# Side-chain changes in a minibinder against ATP synthase subunit delta

The target is ATP synthase subunit delta from Tissierellia, possibly a single domain of it.

Target sequence: MARIGLTYAESLFLLSEEKKETEKVFENFKSFIKTMKETEDIRKFLYSPIFSKDDKKDLIEKILKDESVTFKNFIKVIIDKGRERYLDESFGEFKKLYLEKSKKVTASVETAFDLTDDQVAKIKQFIFNKTGKEAIVEQKINKNLIMGVRIFVLGQEIDLSLKGSFDRLEQNLKNRIEVSG

Starting binder: MSIEEELEEIMPPALARELLRAMRDLSEEEEREFVDYLRRRLRRSGNRSPMFYKALLAAFLIYLERR

This is the structural model for those sequences.
């Protein structure tokens, strides 16, 4: 099962690189997965063995009309092979390939409070200095954190020493709480 | 308010025109029903991509065929 999703992801990635549209295909794939999750009737239609492959491909043509032909044809191949259930895995594997090739990493940043744009920029610079890669910051608010920032990149927790920045952040948040009360 | 004006409140005008062309065989009543369906789904989702709107129209057309 993991091999099938990886195989499709690798094939799509190589073709996307050949056509020089890998970023476009990544965005199309990401949007498609999100759309299928949010339109359950369409998802059920695509996964049902009752409907013909031609009907499913007609639907895909309408939904993906203006998207990458490479990505649209990939989904049609998935339908022809009856491999729709591997699409989530294929996206995960494609994303890994895309991030590695583009010199990007996903950085999960957990804080008790929203980070400012300047603080996000500093985190990105730190990660770039450490990894040589551009960070895509995904911030999560975790109110169980007492004045801390947790950063996870490449499966590791990174201790970001921002003493001056954290002190200023702490004070700004305390001031905001006192003013809003 | 016209169907086109209602769609333009929630999507770019070019997309609204594209969807209206895809709905050309629907009655005005069916078009209104789609707009109501669309507004209900947009309250439950932050997704505003053209792909999502096209998926919602496709789902609505399947629903119409089955009733």
């Amino acid at each position: 099962m993991a091999r099938i999703g990886l195989t499709y992801a690798e094939s799509l990635f190589l073709l996307s690189e050949e056509k020089k549209e890998t970023e476009k295909v990544f965005e199309n794939f990401k949007s498609f997965i999100k759309t299928m999750k949010e339109t359950e009737d369409i998802r059920k239609f695509l996964y049902s063995p009752i409907f013909s492959k031609d009907d499913k491909k007609d639907l895909i043509e309408k939904i993906l009309k203006d998207e990458s032909v490479t990505f649209k044809n990939f989904i049609k191949v998935i339908i022809d092979k009856g491999r729709e259930r591997y699409l989530d895995e294929s996206f995960g594997e494609f994303k890994k390939l895309y991030l590695e090739k583009s010199k990007k990493v996903t950085a999960s940043v957990e804080t008790a409070f929203d980070l400012t744009d300047d603080q996000v920029a500093k985190i990105k610079q730190f990660i770039f200095n450490k990894t040589g890669k551009e960070a895509i910051v995904e911030q999560k608010i975790n109110k169980n954190l007492i004045m801390g920032v947790r950063i996870f990149v490449l499966g590791q927790e990174i201790d970001l020493s921002l003493k001056g920045s954290f002190d200023r952040l702490e004070q700004n948040l305390k001031n905001r709480i006192e003013v809003s009360g | 308010m016209s169907i086109e004006e209602e769609l333009e409140e929630i999507m770019p005008p070019a997309l609204a025109r594209e969807l209206l062309r895809a709905m050309r065989d629907l009655s005005e009543e069916e078009e209104r029903e789609f707009v109501d369906y669309l507004r209900r789904r947009l309250r439950r989702s932050g997704n505003r991509s053209p792909m999502f709107y096209k998926a919602l129209l496709a789902a609505f057309l399947i629903y119409l065929e089955r009733r």

All structures and outcomes described here are computed predictions, and none has been confirmed by experiment.

## Ala59Ser

Ala59Ser, in the binder's fourth helix, strengthens the modelled interaction. Alanine only packs against target Ile42, whereas serine keeps that contact and adds a hydrogen bond to target Asp41. A small hydroxyl probably suits this spot, where a carboxylate lies beside a hydrophobic side chain. The change is carried forward.

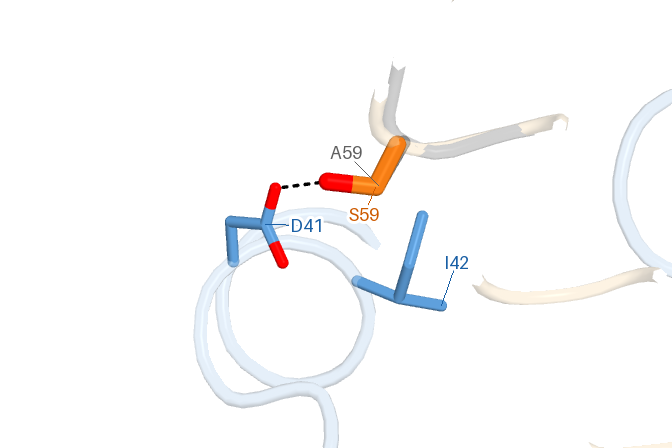
Ala59Ser beside target Asp41 and Ile42, with the old side chain gray, the new one orange and target residues blue. In every panel, a dashed line is a polar contact in that particular model; only those that persist from model to model count as bonds in the text.

## Asn47Val + Arg66Gly

Asn47Val + Arg66Gly gives a much poorer predicted binder and is dropped. In the loop before helix 4, Asn47 packs on target Lys34 and hydrogen-bonds to Glu38; valine, lacking a polar group, merely rests against Glu38. Binder position 66 makes no lasting contact either way, though glycine may loosen helix 4.

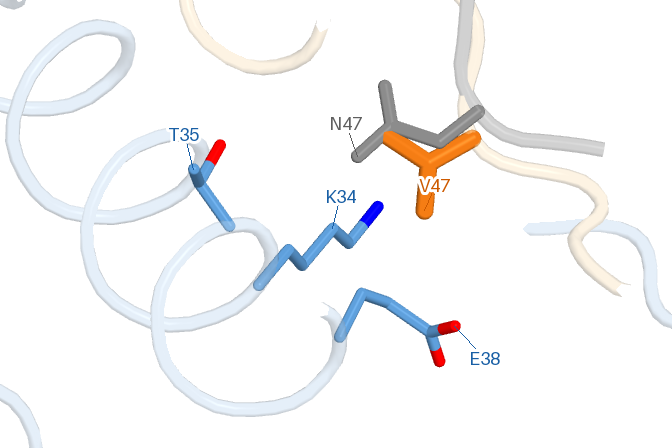
Asn47Val with target Lys34, Thr35 and Glu38.

## Ser49Tyr + Met51Asp

With Ser49Tyr + Met51Asp the modelled interaction becomes far weaker, and no reliable placement emerges. The binder's loop residue Ser49 only grazes target Ser31 and Thr35, but Met51, in helix 4, lies against target Asn28, Ser31, Phe32, Leu64 and Glu67. Aspartate would bring charge into a partly hydrophobic site near a glutamate, while tyrosine may crowd the loop.

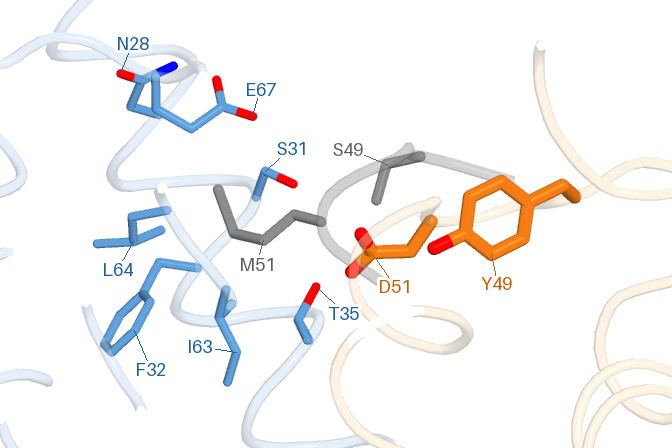
Ser49Tyr + Met51Asp laid onto the earlier pose, near target Ser31, Phe32, Leu64 and Glu67.

## Ser49Asp + Ala55Pro

Ser49Asp + Ala55Pro is also a much poorer predicted binder, with no dependable docked structure. Binder Ala55 sits within helix 4 against target Thr39, where proline would interrupt the helix's backbone hydrogen bonding. That is a plausible cause, although the new charge in the loop may contribute.

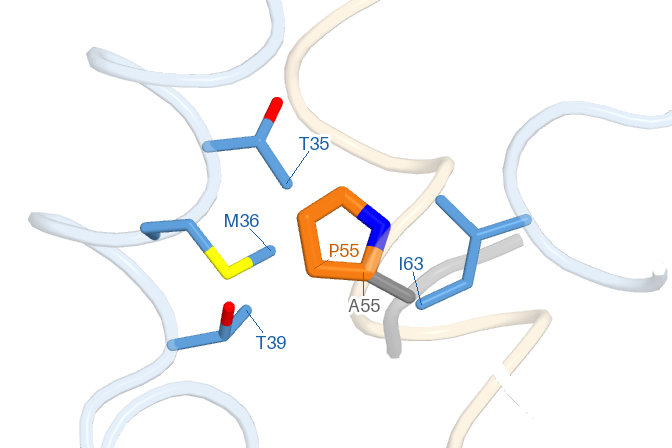
Ala55Pro laid onto the earlier pose, near target Thr35, Met36, Thr39 and Ile63.

## Gly46Arg + Met51Ile

Gly46Arg + Met51Ile makes the modelled interaction stronger and becomes the best design so far. Where glycine had no steady contact, Arg46 reaches from the binder's loop to form a salt bridge with target Asp114. Ile51 gives up target Ser31, retains methionine's other partners and adds Thr35 and Ile63, while binder Phe52 shifts from target Glu38 to Thr35. The ion pair and the branched hydrophobic side chain may both help; their contributions cannot be separated.

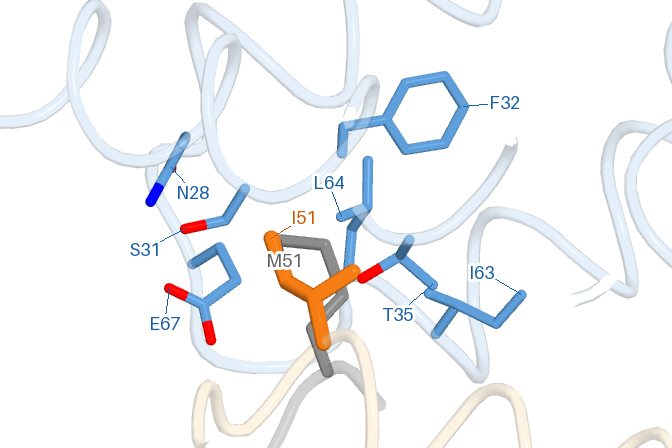
Met51Ile among target Asn28, Phe32, Thr35, Ile63, Leu64 and Glu67.

## Ser45Leu + Ser59Ala

Ser45Leu + Ser59Ala weakens the modelled interaction sharply, leaving the binder's position uncertain. Both lost hydroxyls hydrogen-bond to target carboxylates, Ser45 from the loop to Glu38 and Ser59 to Asp41. Since the starting binder docks with Ala59, suspicion falls more on leucine, which would set a bulky nonpolar group beside Glu38.

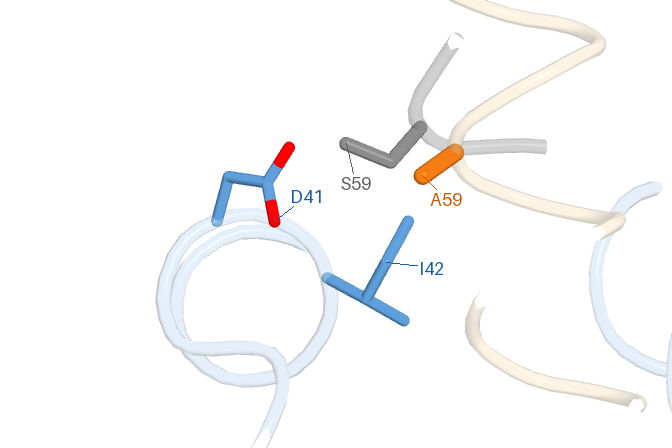
Ser59Ala laid onto the earlier pose, beside target Asp41 and Ile42.

## Ile51Met + Phe52Leu

A much poorer predicted binder results from Ile51Met + Phe52Leu. Methionine regains target Ser31 but loses Asn28 and Ile63. Leucine only brushes target Thr35 and Thr39, on which the phenylalanine ring packs, and binder Asn47 loses a hydrogen bond to Thr35. Minor packing gains nearby apparently do not compensate, and Ile51 and Phe52 stay.

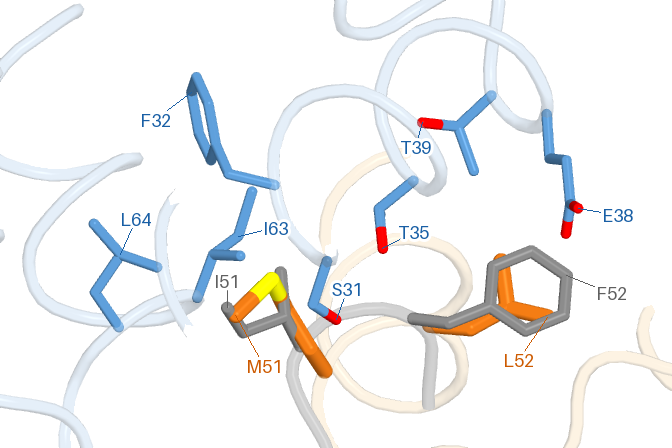
Ile51Met + Phe52Leu with target Ser31, Phe32, Thr35, Thr39, Ile63 and Leu64.

## Ile51Asp + Lys54Ala

For Ile51Asp + Lys54Ala the modelled interaction is far weaker, and no trustworthy complex forms. Aspartate again replaces the hydrophobic side chain facing target Phe32 and Leu64. Alanine removes a helix 4 lysine that packs on target Ile63 and pairs with Asp66. Both changes also make the binder more negative opposite an acidic target loop, which is probably unfavorable.

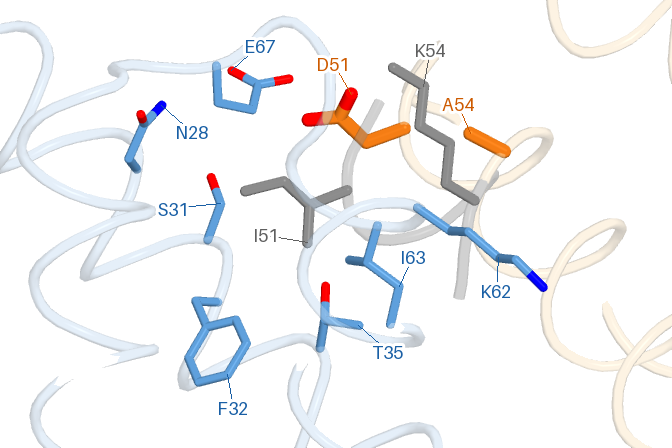
Ile51Asp + Lys54Ala laid onto the earlier pose, near target Phe32, Ile63 and Glu67.

## Ile51Phe + Phe52Leu

Ile51Phe + Phe52Leu yields a far poorer predicted binder that cannot be placed with confidence. Both residues remain hydrophobic, so shape seems to matter: a ring may be too large for isoleucine's site, and leucine too small to cover target Thr35 and Thr39.

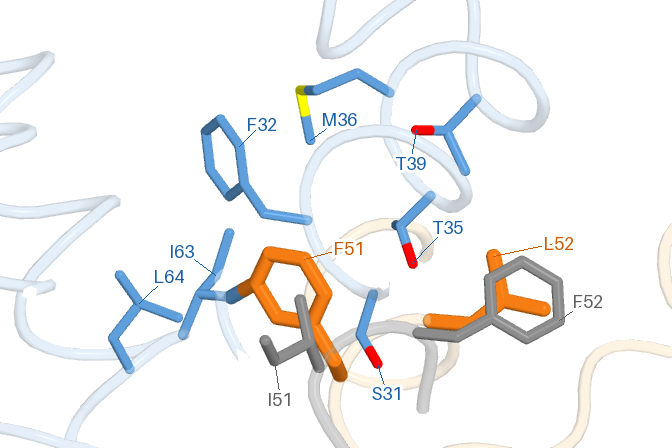
Ile51Phe + Phe52Leu near target Phe32, Thr35, Thr39, Ile63 and Leu64.

## Glu18Lys

Glu18Lys leaves the modelled interaction essentially unchanged and is not adopted. In the binder's second helix, Glu18 lies close to the like charge of target Asp66, and lysine replaces this with packing and a salt bridge. The contacts do not explain why that brings no gain.

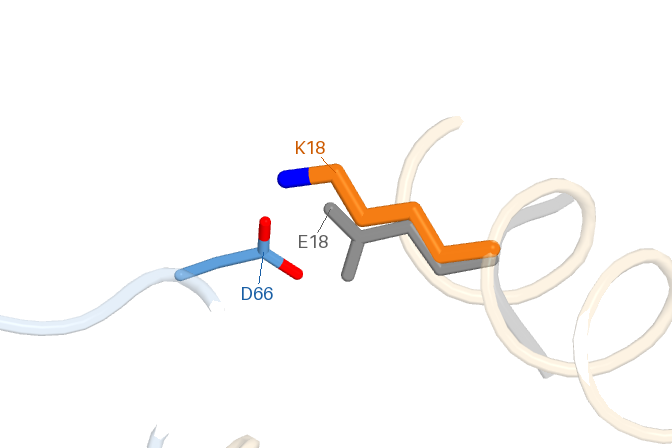
Glu18Lys beside target Asp66.

## Pro50Tyr

Pro50Tyr alone makes the modelled interaction much weaker, and the binder finds no convincing position. Pro50 has only a glancing contact with target Glu67, so lost contacts hardly account for this. Proline may shape the start of helix 4, next to Ile51, or tyrosine may simply lack room.

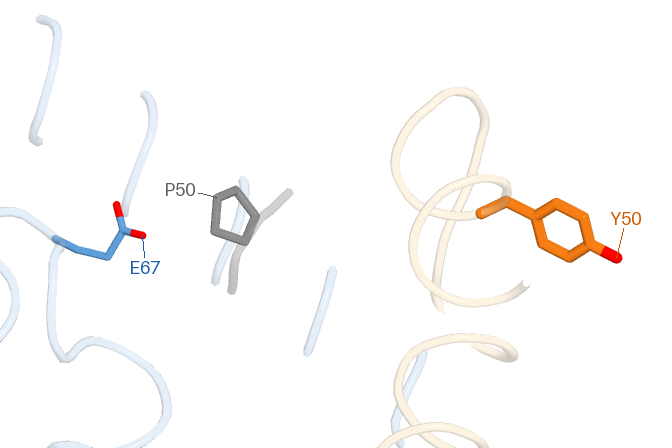
Pro50Tyr laid onto the earlier pose, beside target Glu67.

## Lys54Arg + Ile62Met

Lys54Arg + Ile62Met is a better predicted binder and is carried forward. Arginine keeps the packing on target Ile63, adds packing and a backbone hydrogen bond at Lys65, and pairs with Glu67 in place of Asp66. Binder Glu18 and Ala55 gain contacts with target Lys65 and Ile63 respectively, while Ile51 loses target Phe32. Position 62, further along helix 4, just skims target Ile42 in either form. Arginine's broad, hydrogen-bonding tip is thus the likelier source of the gain, though it is not tested alone.

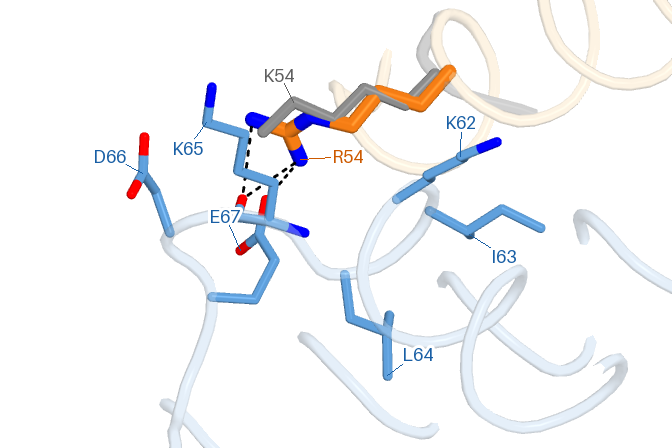
Lys54Arg with target Ile63, Lys65, Asp66 and Glu67.

## Phe52Pro + Ser59Val

The modelled interaction is far weaker with Phe52Pro + Ser59Val, and the docking becomes unreliable. Proline removes the ring covering target Thr35 and Thr39 and may distort helix 4. Valine cannot make serine's hydrogen bond to target Asp41. Either loss could be responsible.

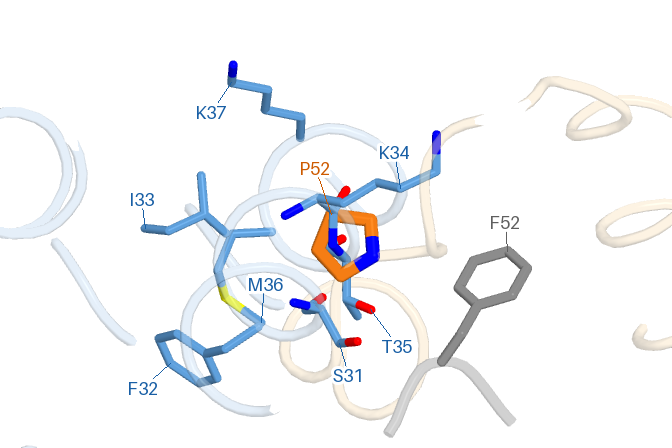
Phe52Pro laid onto the earlier pose, along target residues Ser31 to Lys37.

## Ala55Ser

Ala55Ser gives a poorer predicted binder and is set aside. Alanine packs on target Ile63, whereas serine only lightly touches Thr35, Met36, Thr39, Ile42 and Ile63. Unlike binder Ser59, it finds no hydrogen-bond partner, so its hydroxyl probably pays for losing water in a largely nonpolar spot.

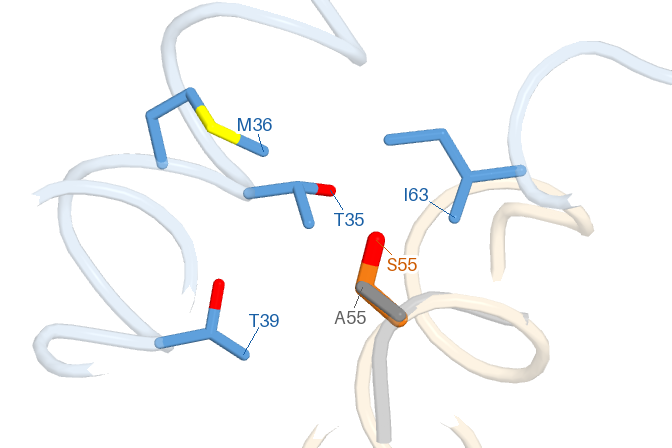
Ala55Ser among target Thr35, Met36, Thr39 and Ile63.

## Phe52Tyr + Arg54Ser

Phe52Tyr + Arg54Ser weakens the modelled interaction. Tyrosine preserves the ring's packing on target Thr35 and Thr39. Serine still meets target Ile63 but is too short for the contacts with Lys65 and the salt bridge to Glu67. This suggests that losing arginine is the main cost, and the pair is dropped.

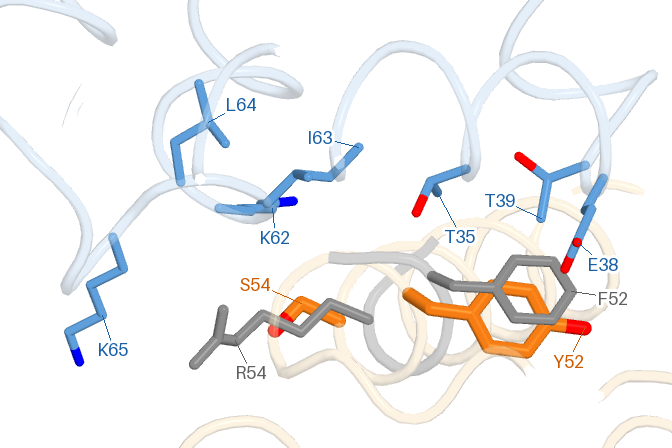
Phe52Tyr + Arg54Ser with target Thr35, Thr39, Ile63 and Lys65.

## Glu18Lys + Phe52Gln

Glu18Lys + Phe52Gln is a poorer predicted binder than the best design so far. Lys18 again pairs with target Asp66, and glutamine trades ring packing for hydrogen bonds to target Thr35 and Thr39. Neighboring contacts rearrange, with binder Asn47 and Arg54 losing their hydrogen bonds to target Glu38 and Lys65. As Glu18Lys was neutral in an earlier design, the two threonines probably favor a ring over a polar partner.

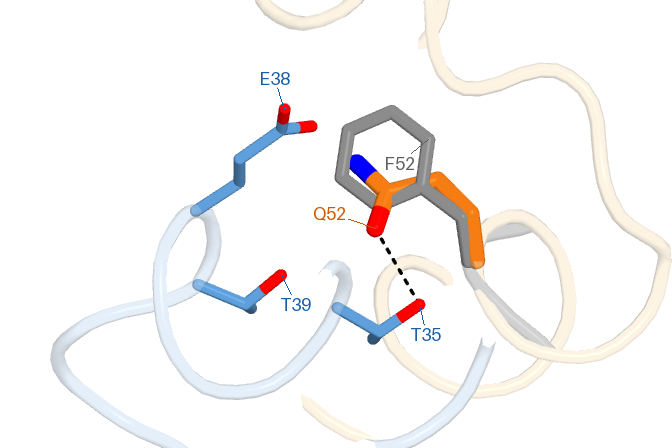
Phe52Gln with target Thr35, Glu38 and Thr39.

## Ser45Leu + Arg46Lys

Ser45Leu + Arg46Lys greatly weakens the modelled interaction, and the binder docks differently. The hydrogen bond to target Glu38 and the salt bridge to Asp114 both disappear; leucine grazes target Glu170, and lysine has no stable partner. Both variants containing Leu45 fare badly, which points toward that change without isolating it.

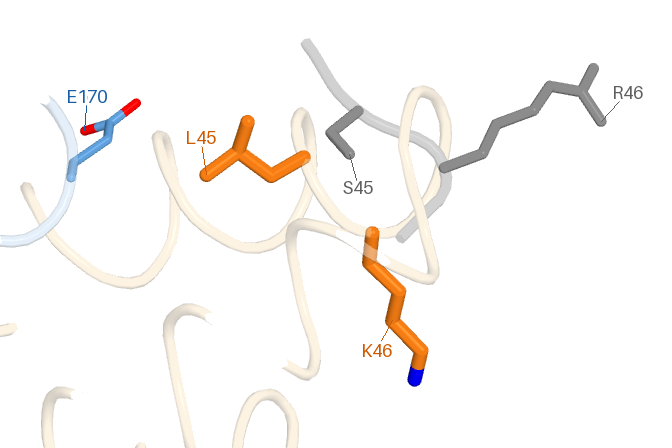
Ser45Leu + Arg46Lys near target Glu170, with the old binder laid onto the new pose.

## Leu56Ala

With Leu56Ala the modelled interaction stays about the same, and leucine is retained. This helix 4 residue makes only marginal contact with target Thr39, and alanine makes no steady one. Small gains and losses elsewhere seem to balance, suggesting that the leucine adds little to the interface.

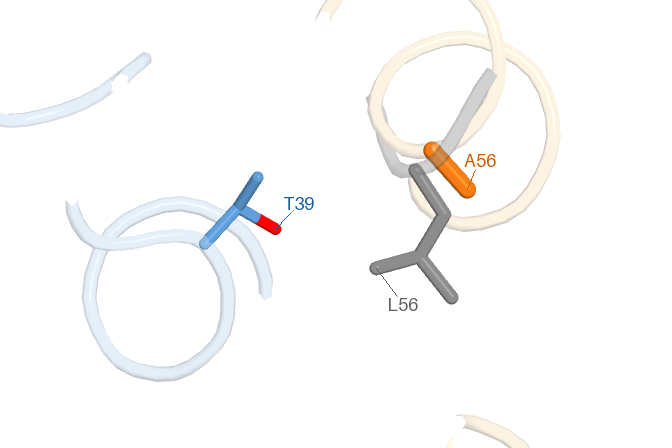
Leu56Ala beside target Thr39.

## The resulting design

The best design overall carries Gly46Arg + Met51Ile + Lys54Arg + Ala59Ser + Ile62Met. It is a far better predicted binder than the starting design, and its interface is modelled with confidence.

Final binder: MSIEEELEEIMPPALARELLRAMRDLSEEEEREFVDYLRRRLRRSRNRSPIFYRALLASFLMYLERR

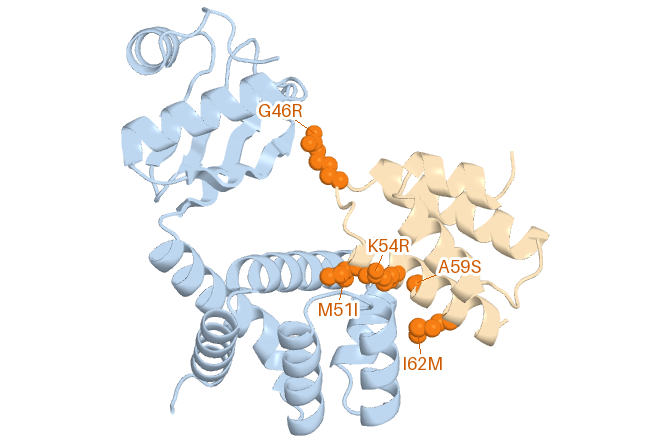
The final complex, with the target pale blue, the binder pale orange and side chains that differ from the start as orange spheres.

## What the target wants from a binder

The predictions favor a closely fitted nonpolar center on binder helix 4: isoleucine at 51 against target Thr35, Ile63 and Leu64, an aromatic ring at 52 over Thr35 and Thr39, and alanine at 55 against Ile63.

Around this center they favor hydrogen-bond donors and positive charges facing the target's acidic residues. Binder Ser45 and Asn47 engage target Glu38, whose backbone also accepts a hydrogen bond from binder Arg41. Binder Ser59 meets target Asp41, Arg46 reaches Asp114, and Arg54 binds Glu67 and the Lys65 backbone. Charge reversal at binder position 18 and trimming at 56 make little predicted difference.

The predictions disfavor tyrosine in place of Pro50 and serine at 55. On the less direct evidence of paired changes, they also argue against aspartate or phenylalanine at 51, losing the ring at 52, shortening 54, proline at 52 or 55, and nonpolar side chains at 45, 47 or 59.